# Side-chain replacements in a minibinder against gamma-glutamyl kinase

An exposed strand edge offers backbone hydrogen bonds, but a partner must also suit the side chains around it. On gamma-glutamyl kinase from Paracoccaceae, these range from aliphatic and aromatic to positively charged, and a 63-residue minibinder has to accommodate the mixture.

Target sequence: MFEKACGVTDLELIAVMREPVSWLGSWYRYRRRDFAKGRANSTHDVSFDEFVLEYCKEDRRGFANVGSQAKFLEPRPNGTKVNHLFKYEDQAKAIDFLEARLDLKIDLPISNVSPKMDLELSDDVLVLLKKTHPQEFELYESIA

Starting binder: MKRKIMFIIPDPIYTEITIVEVVGEPLLLADTGDYKVFRFELPNGNILYVITNNPDVEFRIER

Predicted starting complex, target first:
């Protein structure tokens, strides 16, 4: 069930999934912007490489404990699952689907992409990320 | 036909989302600390649910 609180039947589920490195960049940047000043979850004092290295640990510290897209989207025990999965990078397809299916208009402000600062990940950190979180990349690459 | 769709957004960057022509106010159905679920009723009777893991998400309504 998409969460016990709703109790909804005949529900279609659609989702957007972001390229995994870009998604981690989104969380990295998000936690700098909220100025968790002096908070354990701030990424203010770490590089993107350090953030992703920590994310790859089983005992990851709080600033890198940001969850998993594949886990968030996984089928639920009651049989509820995502019916239509879209790439975030092709989000116009998801928006077109919603607008056509529901006969509504949605206006996503500024498309809310990561801040325009480029975040680059070292090649060896990327290799580790793919080794420790293969399901993220497998699910993303499965999207038509 | 009356349709119900849940839109799942696992990306924190969407802090403000604008939905046009919603009937009434959004209904907060769940706030678990890990995610929030909102319900929007549309003029044609269709229902949109949005789930996001952004703890600061706010929805803006244009009428």
């Amino acid at each position: 069930m998409f969460e016990k609180a709703c109790g909804v039947t005949d529900l279609e589920l659609i989702a957007v999934m972001r390229e995994p490195v870009s998604w981690l960049g989104s969380w990295y940047r998000y936690r700098r912007r909220d100025f968790a000043k002096g908070r354990a979850n701030s990424t203010h004092d770490v590089s993107f490489d350090e953030f992703v290295l920590e994310y790859c640990k089983e005992d990851r510290r709080g600033f890198a404990n940001v969850g998993s897209q594949a886990k968030f989207l996984e089928p639920r025990p009651n049989g509820t699952k995502v019916n239509h999965l879209f790439k975030y990078e092709d989000q116009a397809k998801a928006i077109d689907f919603l607008e056509a299916r529901l006969d509504l208009k949605i206006d996503l402000p500024i498309s809310n992409v990561s801040p325009k600062m480029d975040l680059e990940l070292s090649d060896d950190v990327l290799v580790l990320l793919k080794k420790t979180h293969p399901q993220e990349f497998e699910l993303y690459e499965s999207i038509a | 036909m009356k349709r119900k769709i849940m839109f799942i957004i696992p990306d924190p960057i969407y802090t403000e989302i604008t939905i046009v022509e919603v009937v009434g106010e959004p209904l907060l159905l769940a706030d678990t600390g890990d995610y929030k679920v909102f319900r929007f009723e549309l003029p044609n009777g269709n229902i949109l649910y949005v789930i996001t893991n952004n703890p600061d998400v706010e929805f803006r309504i244009e009428r």

All structures and binding outcomes here are computed predictions, not experimental measurements.

At the start, the binder's first strand pairs with target E12, I14 and V16, and its second with target K105 and D107. The loop between them meets the target helix carrying W23, S26 and Y30. Each mutant is built on and compared with the template, the best design so far. Replacements always refer to the binder.

## 1. P10K/L48I

Benchmarked against the template, P10K/L48I ranks far lower for predicted binding. Binder P10 rests on target V16, Q69 and F72, and L48, in the fifth strand, touches target L102. The mutant cannot be placed reliably. Losing proline may loosen the loop, but the isoleucine could also contribute. The template stands.

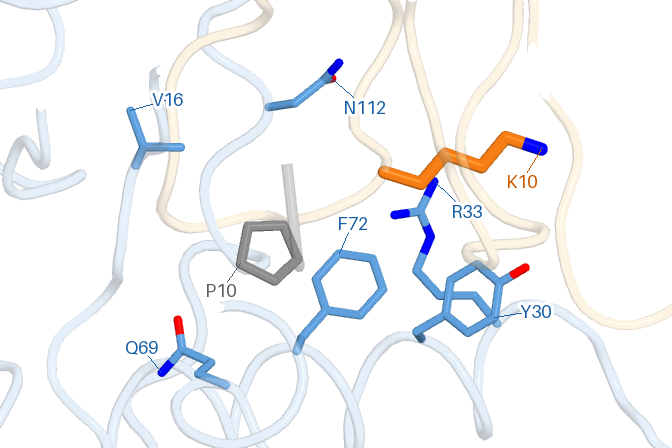
P10K overlaid on the template's pose near target V16, Q69 and F72, with the old side chain gray, the new one orange and target residues blue. Dashes in these pictures mark polar contacts in a single prediction; the description keeps to bonds found in a majority of the models.

## 2. K4R/Y14F

In this binder, K4R/Y14F leaves predicted binding about the same. Arginine keeps the first strand's backbone bond to target E12 but gives up lysine's packing on target V8 and L11. In the loop, phenylalanine lacks the hydroxyl to bond with target Q91, and it trades target Y88 for I110. These contacts appear exchangeable, although opposing effects could cancel. Neither replacement is kept.

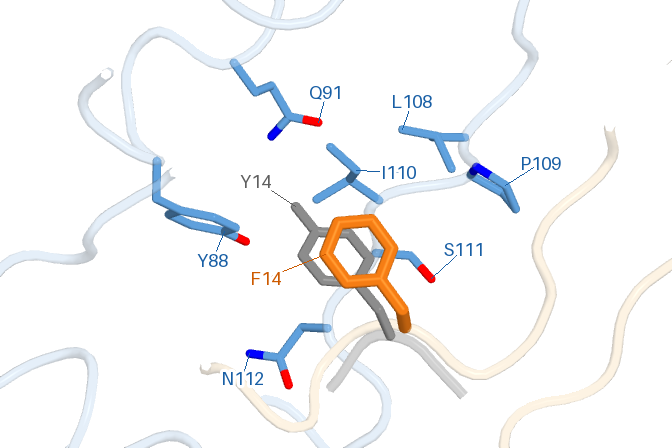
Y14F with target Y88, Q91 and I110.

## 3. M6I/N46L

Summary for M6I/N46L: a large predicted setback. In the template's first strand, M6 lies against target F2 and L11, while N46, in the fifth, hydrogen-bonds to the backbone of target L102. No dependable pose emerges for the mutant. Branched isoleucine may fit less well than flexible methionine, and leucine has no amide for hydrogen bonding. Both are dropped.

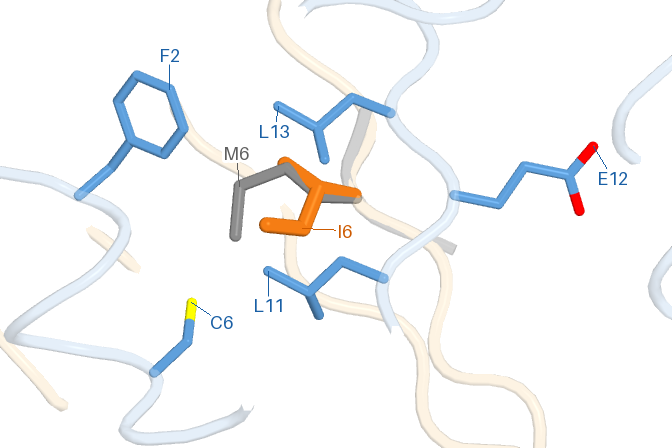
M6I among target F2, C6, L11 and L13.

## 4. M6E/F7Y

Against the template, M6E/F7Y ranks much lower for computed binding. Binder M6 and F7 occupy opposite faces of the first strand, with F7 against target I14, V16 and L98. The mutant's placement is uncertain, but burying a carboxylate or a hydroxyl among these nonpolar groups would plausibly be costly. The template is unchanged.

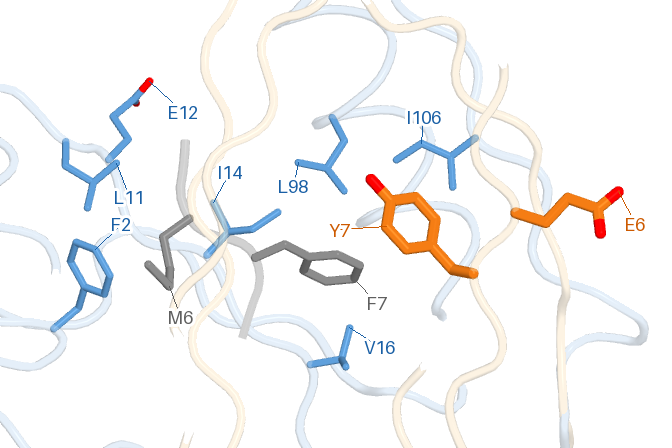
M6E/F7Y overlaid on the template's pose, with target F2, L11, I14, V16 and L98.

## 5. I8T/P55A

Here, I8T/P55A is predicted to reduce binding sharply. Binder I8, in the first strand, nestles among target L13, A15, F72 and L73, and loop residue P55 leans on target Y30. With no trustworthy mutant pose, the likely explanation is that small, polar threonine fills the hydrophobic site poorly, though alanine's share is unknown. Neither is retained.

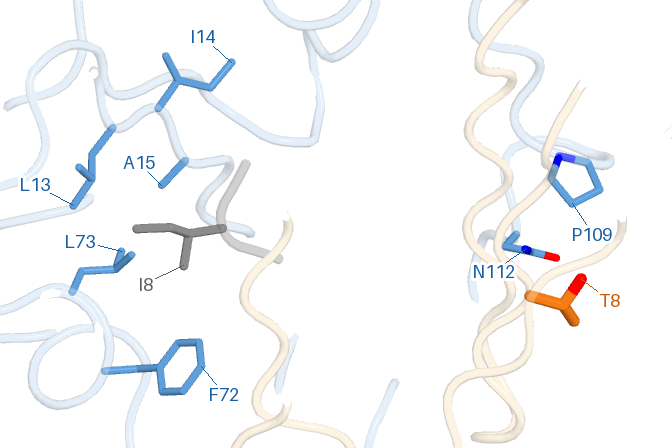
I8T superimposed on the template's pose, with target L13, A15, F72 and L73.

## 6. M6F/D11L

Summary for M6F/D11L: a severe setback in modelled binding. Binder D11 forms a salt bridge from its loop to target R18 and a hydrogen bond to target S26, both impossible for leucine. Phenylalanine may also be too rigid for methionine's place beside target F2 and L11. The mutant has no reliable pose to distinguish these causes, and it is discarded.

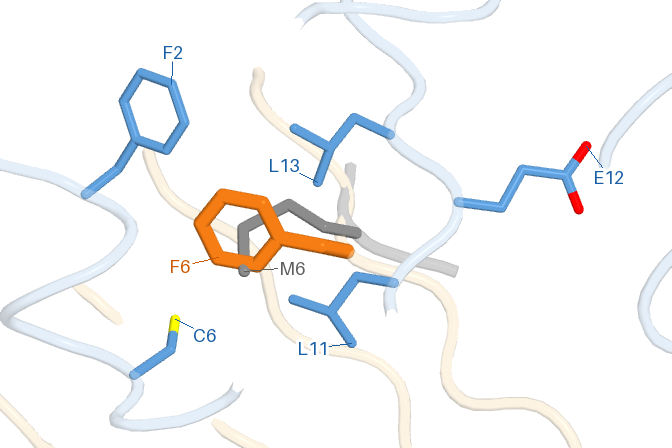
M6F beside target F2, C6, L11 and L13.

## 7. V20T/E21N

Compared with the template, V20T/E21N ranks higher for predicted binding. Threonine preserves valine's branched shape and the second strand's pairing with target K105, and adds a hydrogen bond to that residue's backbone. In the adjoining loop, N21 grazes target L104, where E21 has no stable partner. Binder F7 gains target I95, while binder P55 leaves target Y30. The added hydrogen bond may help, but neither replacement is tested alone. Both enter the template.

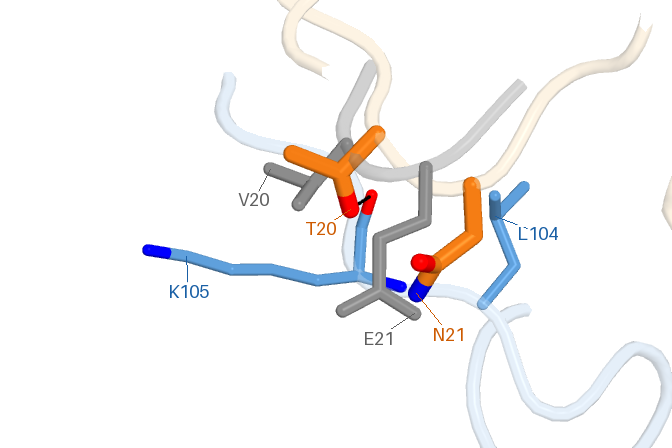
V20T/E21N alongside target L104 and K105.

## 8. I13E/N53K

In this binder, I13E/N53K is expected to boost binding. Binder position 13 exchanges packing on target Y88 for salt bridges to target R18 and R29 and contact with S26. In another loop, K53 retains asparagine's contact with target F72 and also reaches target W27. Charge pairing and a longer chain against aromatic rings could both contribute, apparently outweighing lost packing on target Q69 and I106. This mutant becomes the template.

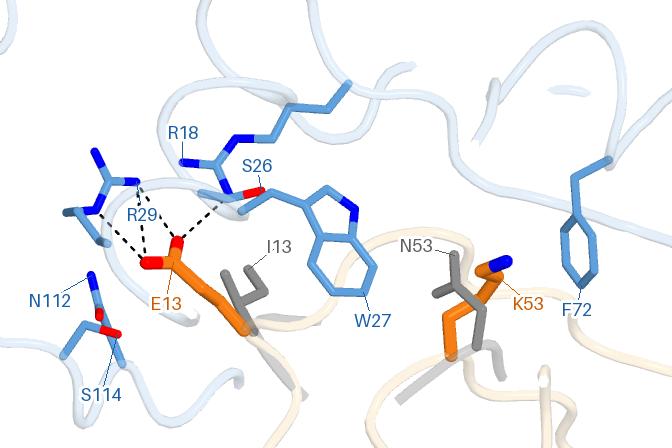
I13E/N53K with target R18, S26, W27, R29 and F72.

## 9. F7D/I17V

Summary for F7D/I17V: a major predicted setback. Binder F7 sits among target I14, V16, L98 and L108, and second-strand I17 also touches L108. The mutant adopts a different pose, with D7 bridging to target R76 and V17 on target L11. The shift suggests that the hydrophobic site cannot accommodate a charge, and the new salt bridge does not appear to compensate. The template stays.

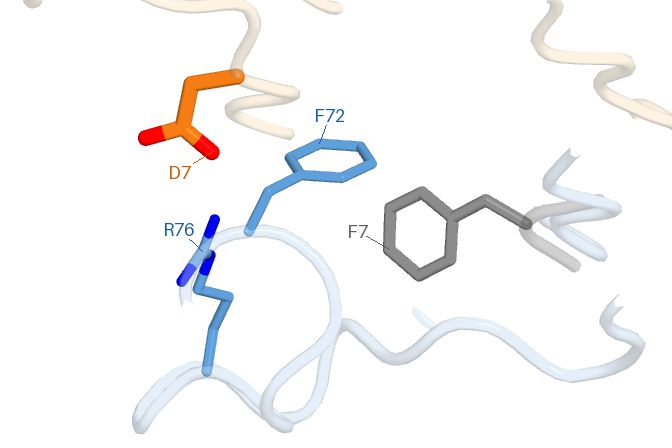
F7D near target F72 and R76, with the old binder laid onto the new pose.

## 10. A30P/D56S

Benchmarked against the template, A30P/D56S ranks lower for modelled binding. Binder D56 hydrogen-bonds from its loop to target Y30, which serine only brushes. Binder position 30 has no lasting target contact as either alanine or proline, but proline could distort the third strand. Packing on target L13, Y30 and L98 is also lost elsewhere. Neither replacement is carried forward.

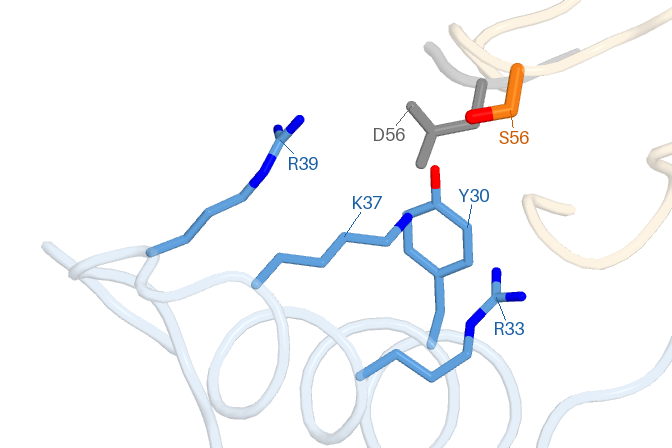
D56S with target Y30, R33, K37 and R39.

## 11. N21M/L48E

In this design, N21M/L48E greatly reduces predicted binding. Binder N21, which in the current template hydrogen-bonds to the backbone of target K105, gives way to methionine resting on target L104. Binder E48 still meets target L102, but brings a charge to a leucine-to-leucine contact. Either the lost bond or the cost of stripping water from glutamate could explain the drop. Both are rejected.

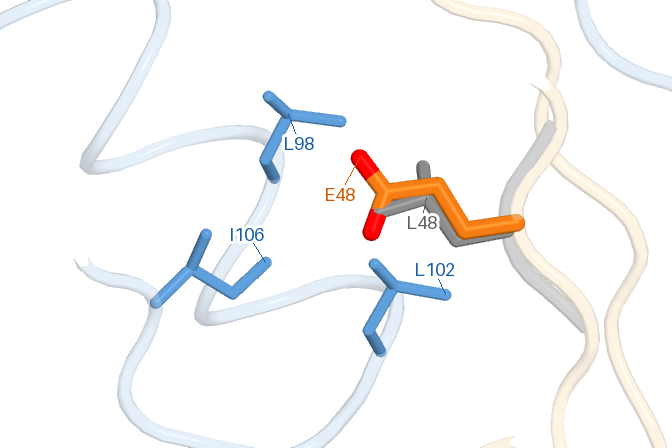
L48E near target L98, L102 and I106.

## 12. I9L/A30E

Summary for I9L/A30E: a predicted improvement. In the first strand, L9 settles against target V16, which isoleucine hardly reaches. Binder E30 gains contact with target K4, although it also approaches the like-charged target E3. Binder F7 adds packing on target I106, and binder D11 on target R18 and Y88, while binder P10 leaves V16. Closer overall packing may account for the gain. The template takes both replacements.

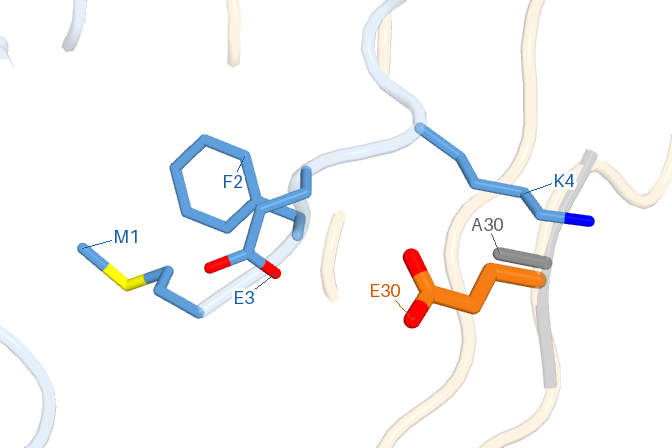
A30E beside target M1, F2, E3 and K4.

## 13. I17F/D56I

Relative to the template, I17F/D56I ranks lower for computed binding. Binder F17 touches target I106 and L108 just as isoleucine does. Binder D56 by now has salt bridges to target R33, K37 and R39 as well as its bond to Y30, whereas I56 merely skims Y30. Losing these polar contacts is the more visible explanation, though the larger ring may also disturb its neighbours. The template is retained.

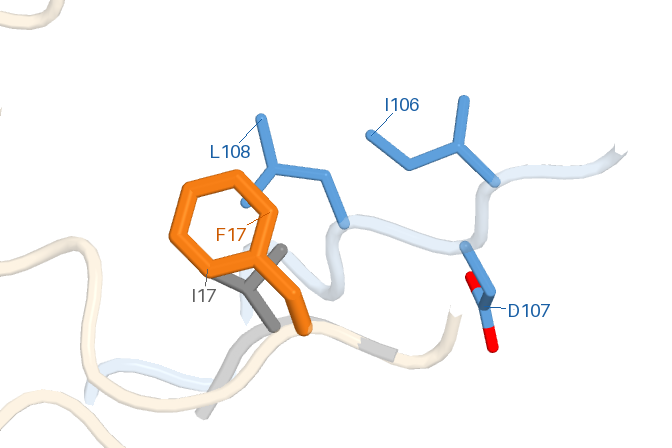
I17F against target I106, D107 and L108.

## 14. T18I/I19K

In this binder, T18I/I19K is predicted to weaken binding substantially. The backbone pairing with target D107 passes from binder position 18 to 19, leaving I18 with only glancing contacts. The packing of binder I19 on target I106 disappears, and binder I5 and F7 lose target L98 and I106, respectively. The second strand seems to slip out of register, perhaps to keep lysine away from the hydrophobic surface. Neither replacement is kept.

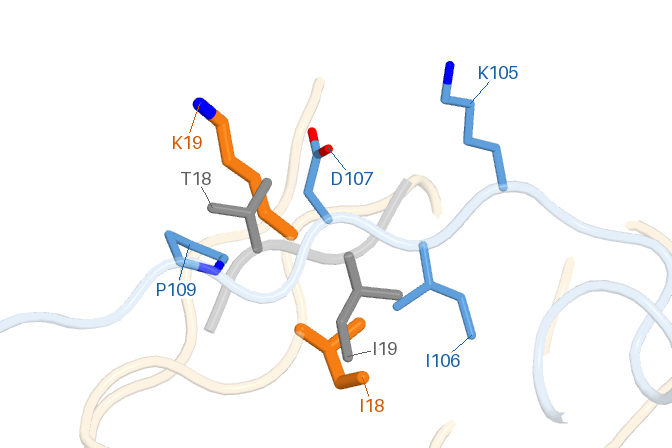
T18I/I19K along target K105, I106, D107 and P109.

## 15. R3K/K4R

Summary for R3K/K4R: an essentially neutral change in predicted binding. Binder R3 lies against the similarly charged target R101, while lysine makes only faint contact there. Binder R4 again holds the backbone bond to target E12 without packing on target V8 and L11. Together with mutant 2, this suggests that the start of the first strand tolerates either basic side chain. The template keeps R3 and K4.

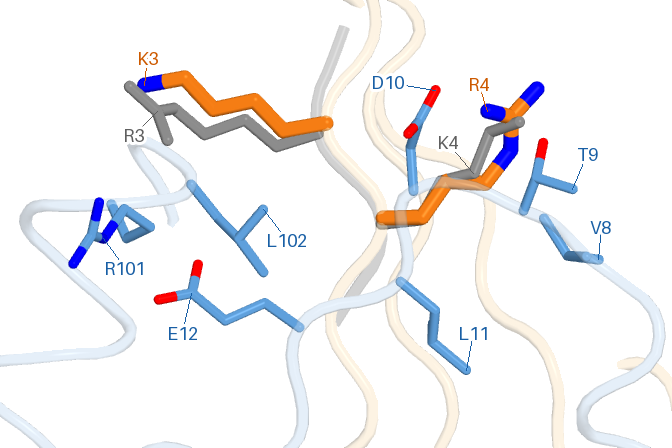
R3K/K4R with target V8, L11, E12, R101 and L102.

## 16. F7L/T15D

Set against the template, F7L/T15D ranks higher for predicted binding. Leucine keeps the nonpolar contacts with target I14, L98 and L108 but not those with V16 and I106. In the loop, D15 forms a salt bridge with target R33, whereas threonine only grazes target S111 and V113. Some packing on target Y88 and Q91 is lost. The gain could come from the charge pair, an easier fit for leucine, or both. Both are adopted.

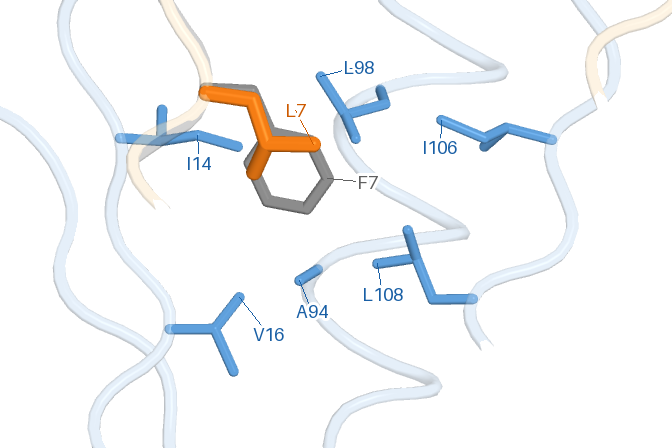
F7L among target I14, V16, L98, I106 and L108.

## 17. I5W/D34E

Here, I5W/D34E reduces modelled binding. First-strand I5 fits among target I14, F97, L98, R101 and L102. Tryptophan loses L98 and picks up target E12, and binder R3 parts from target R101, suggesting that the ring is too bulky to sit as deeply. Binder loop position 34 scarcely meets target F72 with either acid. The mutant is set aside.

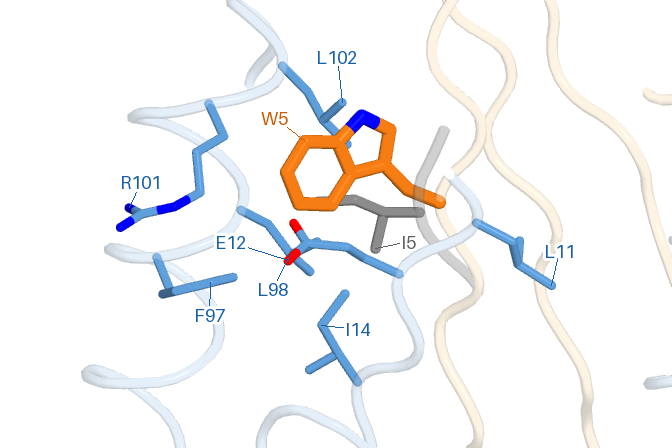
I5W with target E12, I14, F97, L98, R101 and L102.

## The resulting design

The best design is mutant 16, which carries F7L/I9L/I13E/T15D/V20T/E21N/A30E/N53K. It ranks far above the starting binder for predicted binding, and its interface is modelled with confidence.

Final binder: MKRKIMLILPDPEYDEITITNVVGEPLLLEDTGDYKVFRFELPNGNILYVITKNPDVEFRIER

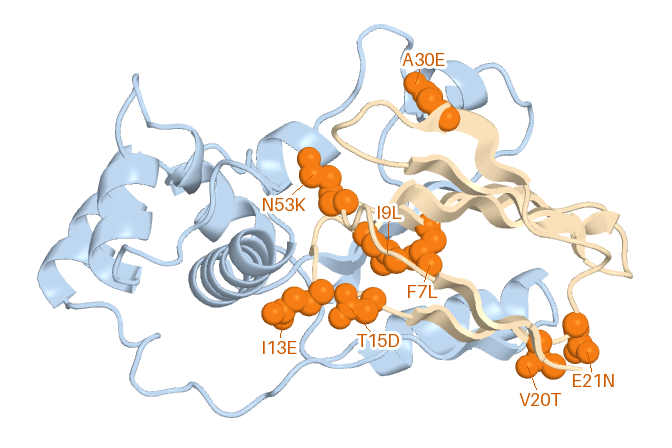
The whole final complex, with the target pale blue, the binder pale orange and side chains that differ from the start as orange spheres.

## What this target wants from a binder

The predictions favor backbone pairing on both sides: binder positions 4, 6 and 8 with target E12, I14 and V16, and binder positions 18 and 20 with target D107 and K105. Around this frame they favor medium-sized hydrophobic side chains, as in binder I5, M6, L7, I8, L9, I17, I19 and L48. At the end of the second strand, small polar residues such as T20 and N21 suit the exposed target backbone.

In the loops, the predictions favor acids facing the target's basic residues: binder D11 with target R18, E13 with R18 and R29, D15 with R33, and D56 with K37 and R39. Binder P10, P12 and the long chain of K53 cover nearby aromatic rings.

Because replacements come in pairs, advice on any single position is an inference. The predictions argue against polar or charged groups at binder positions 7, 8, 19 and 48, large rings at 5 and 17, replacing M6 or P10, and removing the acids at 11 and 56. Added charge fares best where it finds a partner while leaving the strand pairing and hydrophobic centre intact.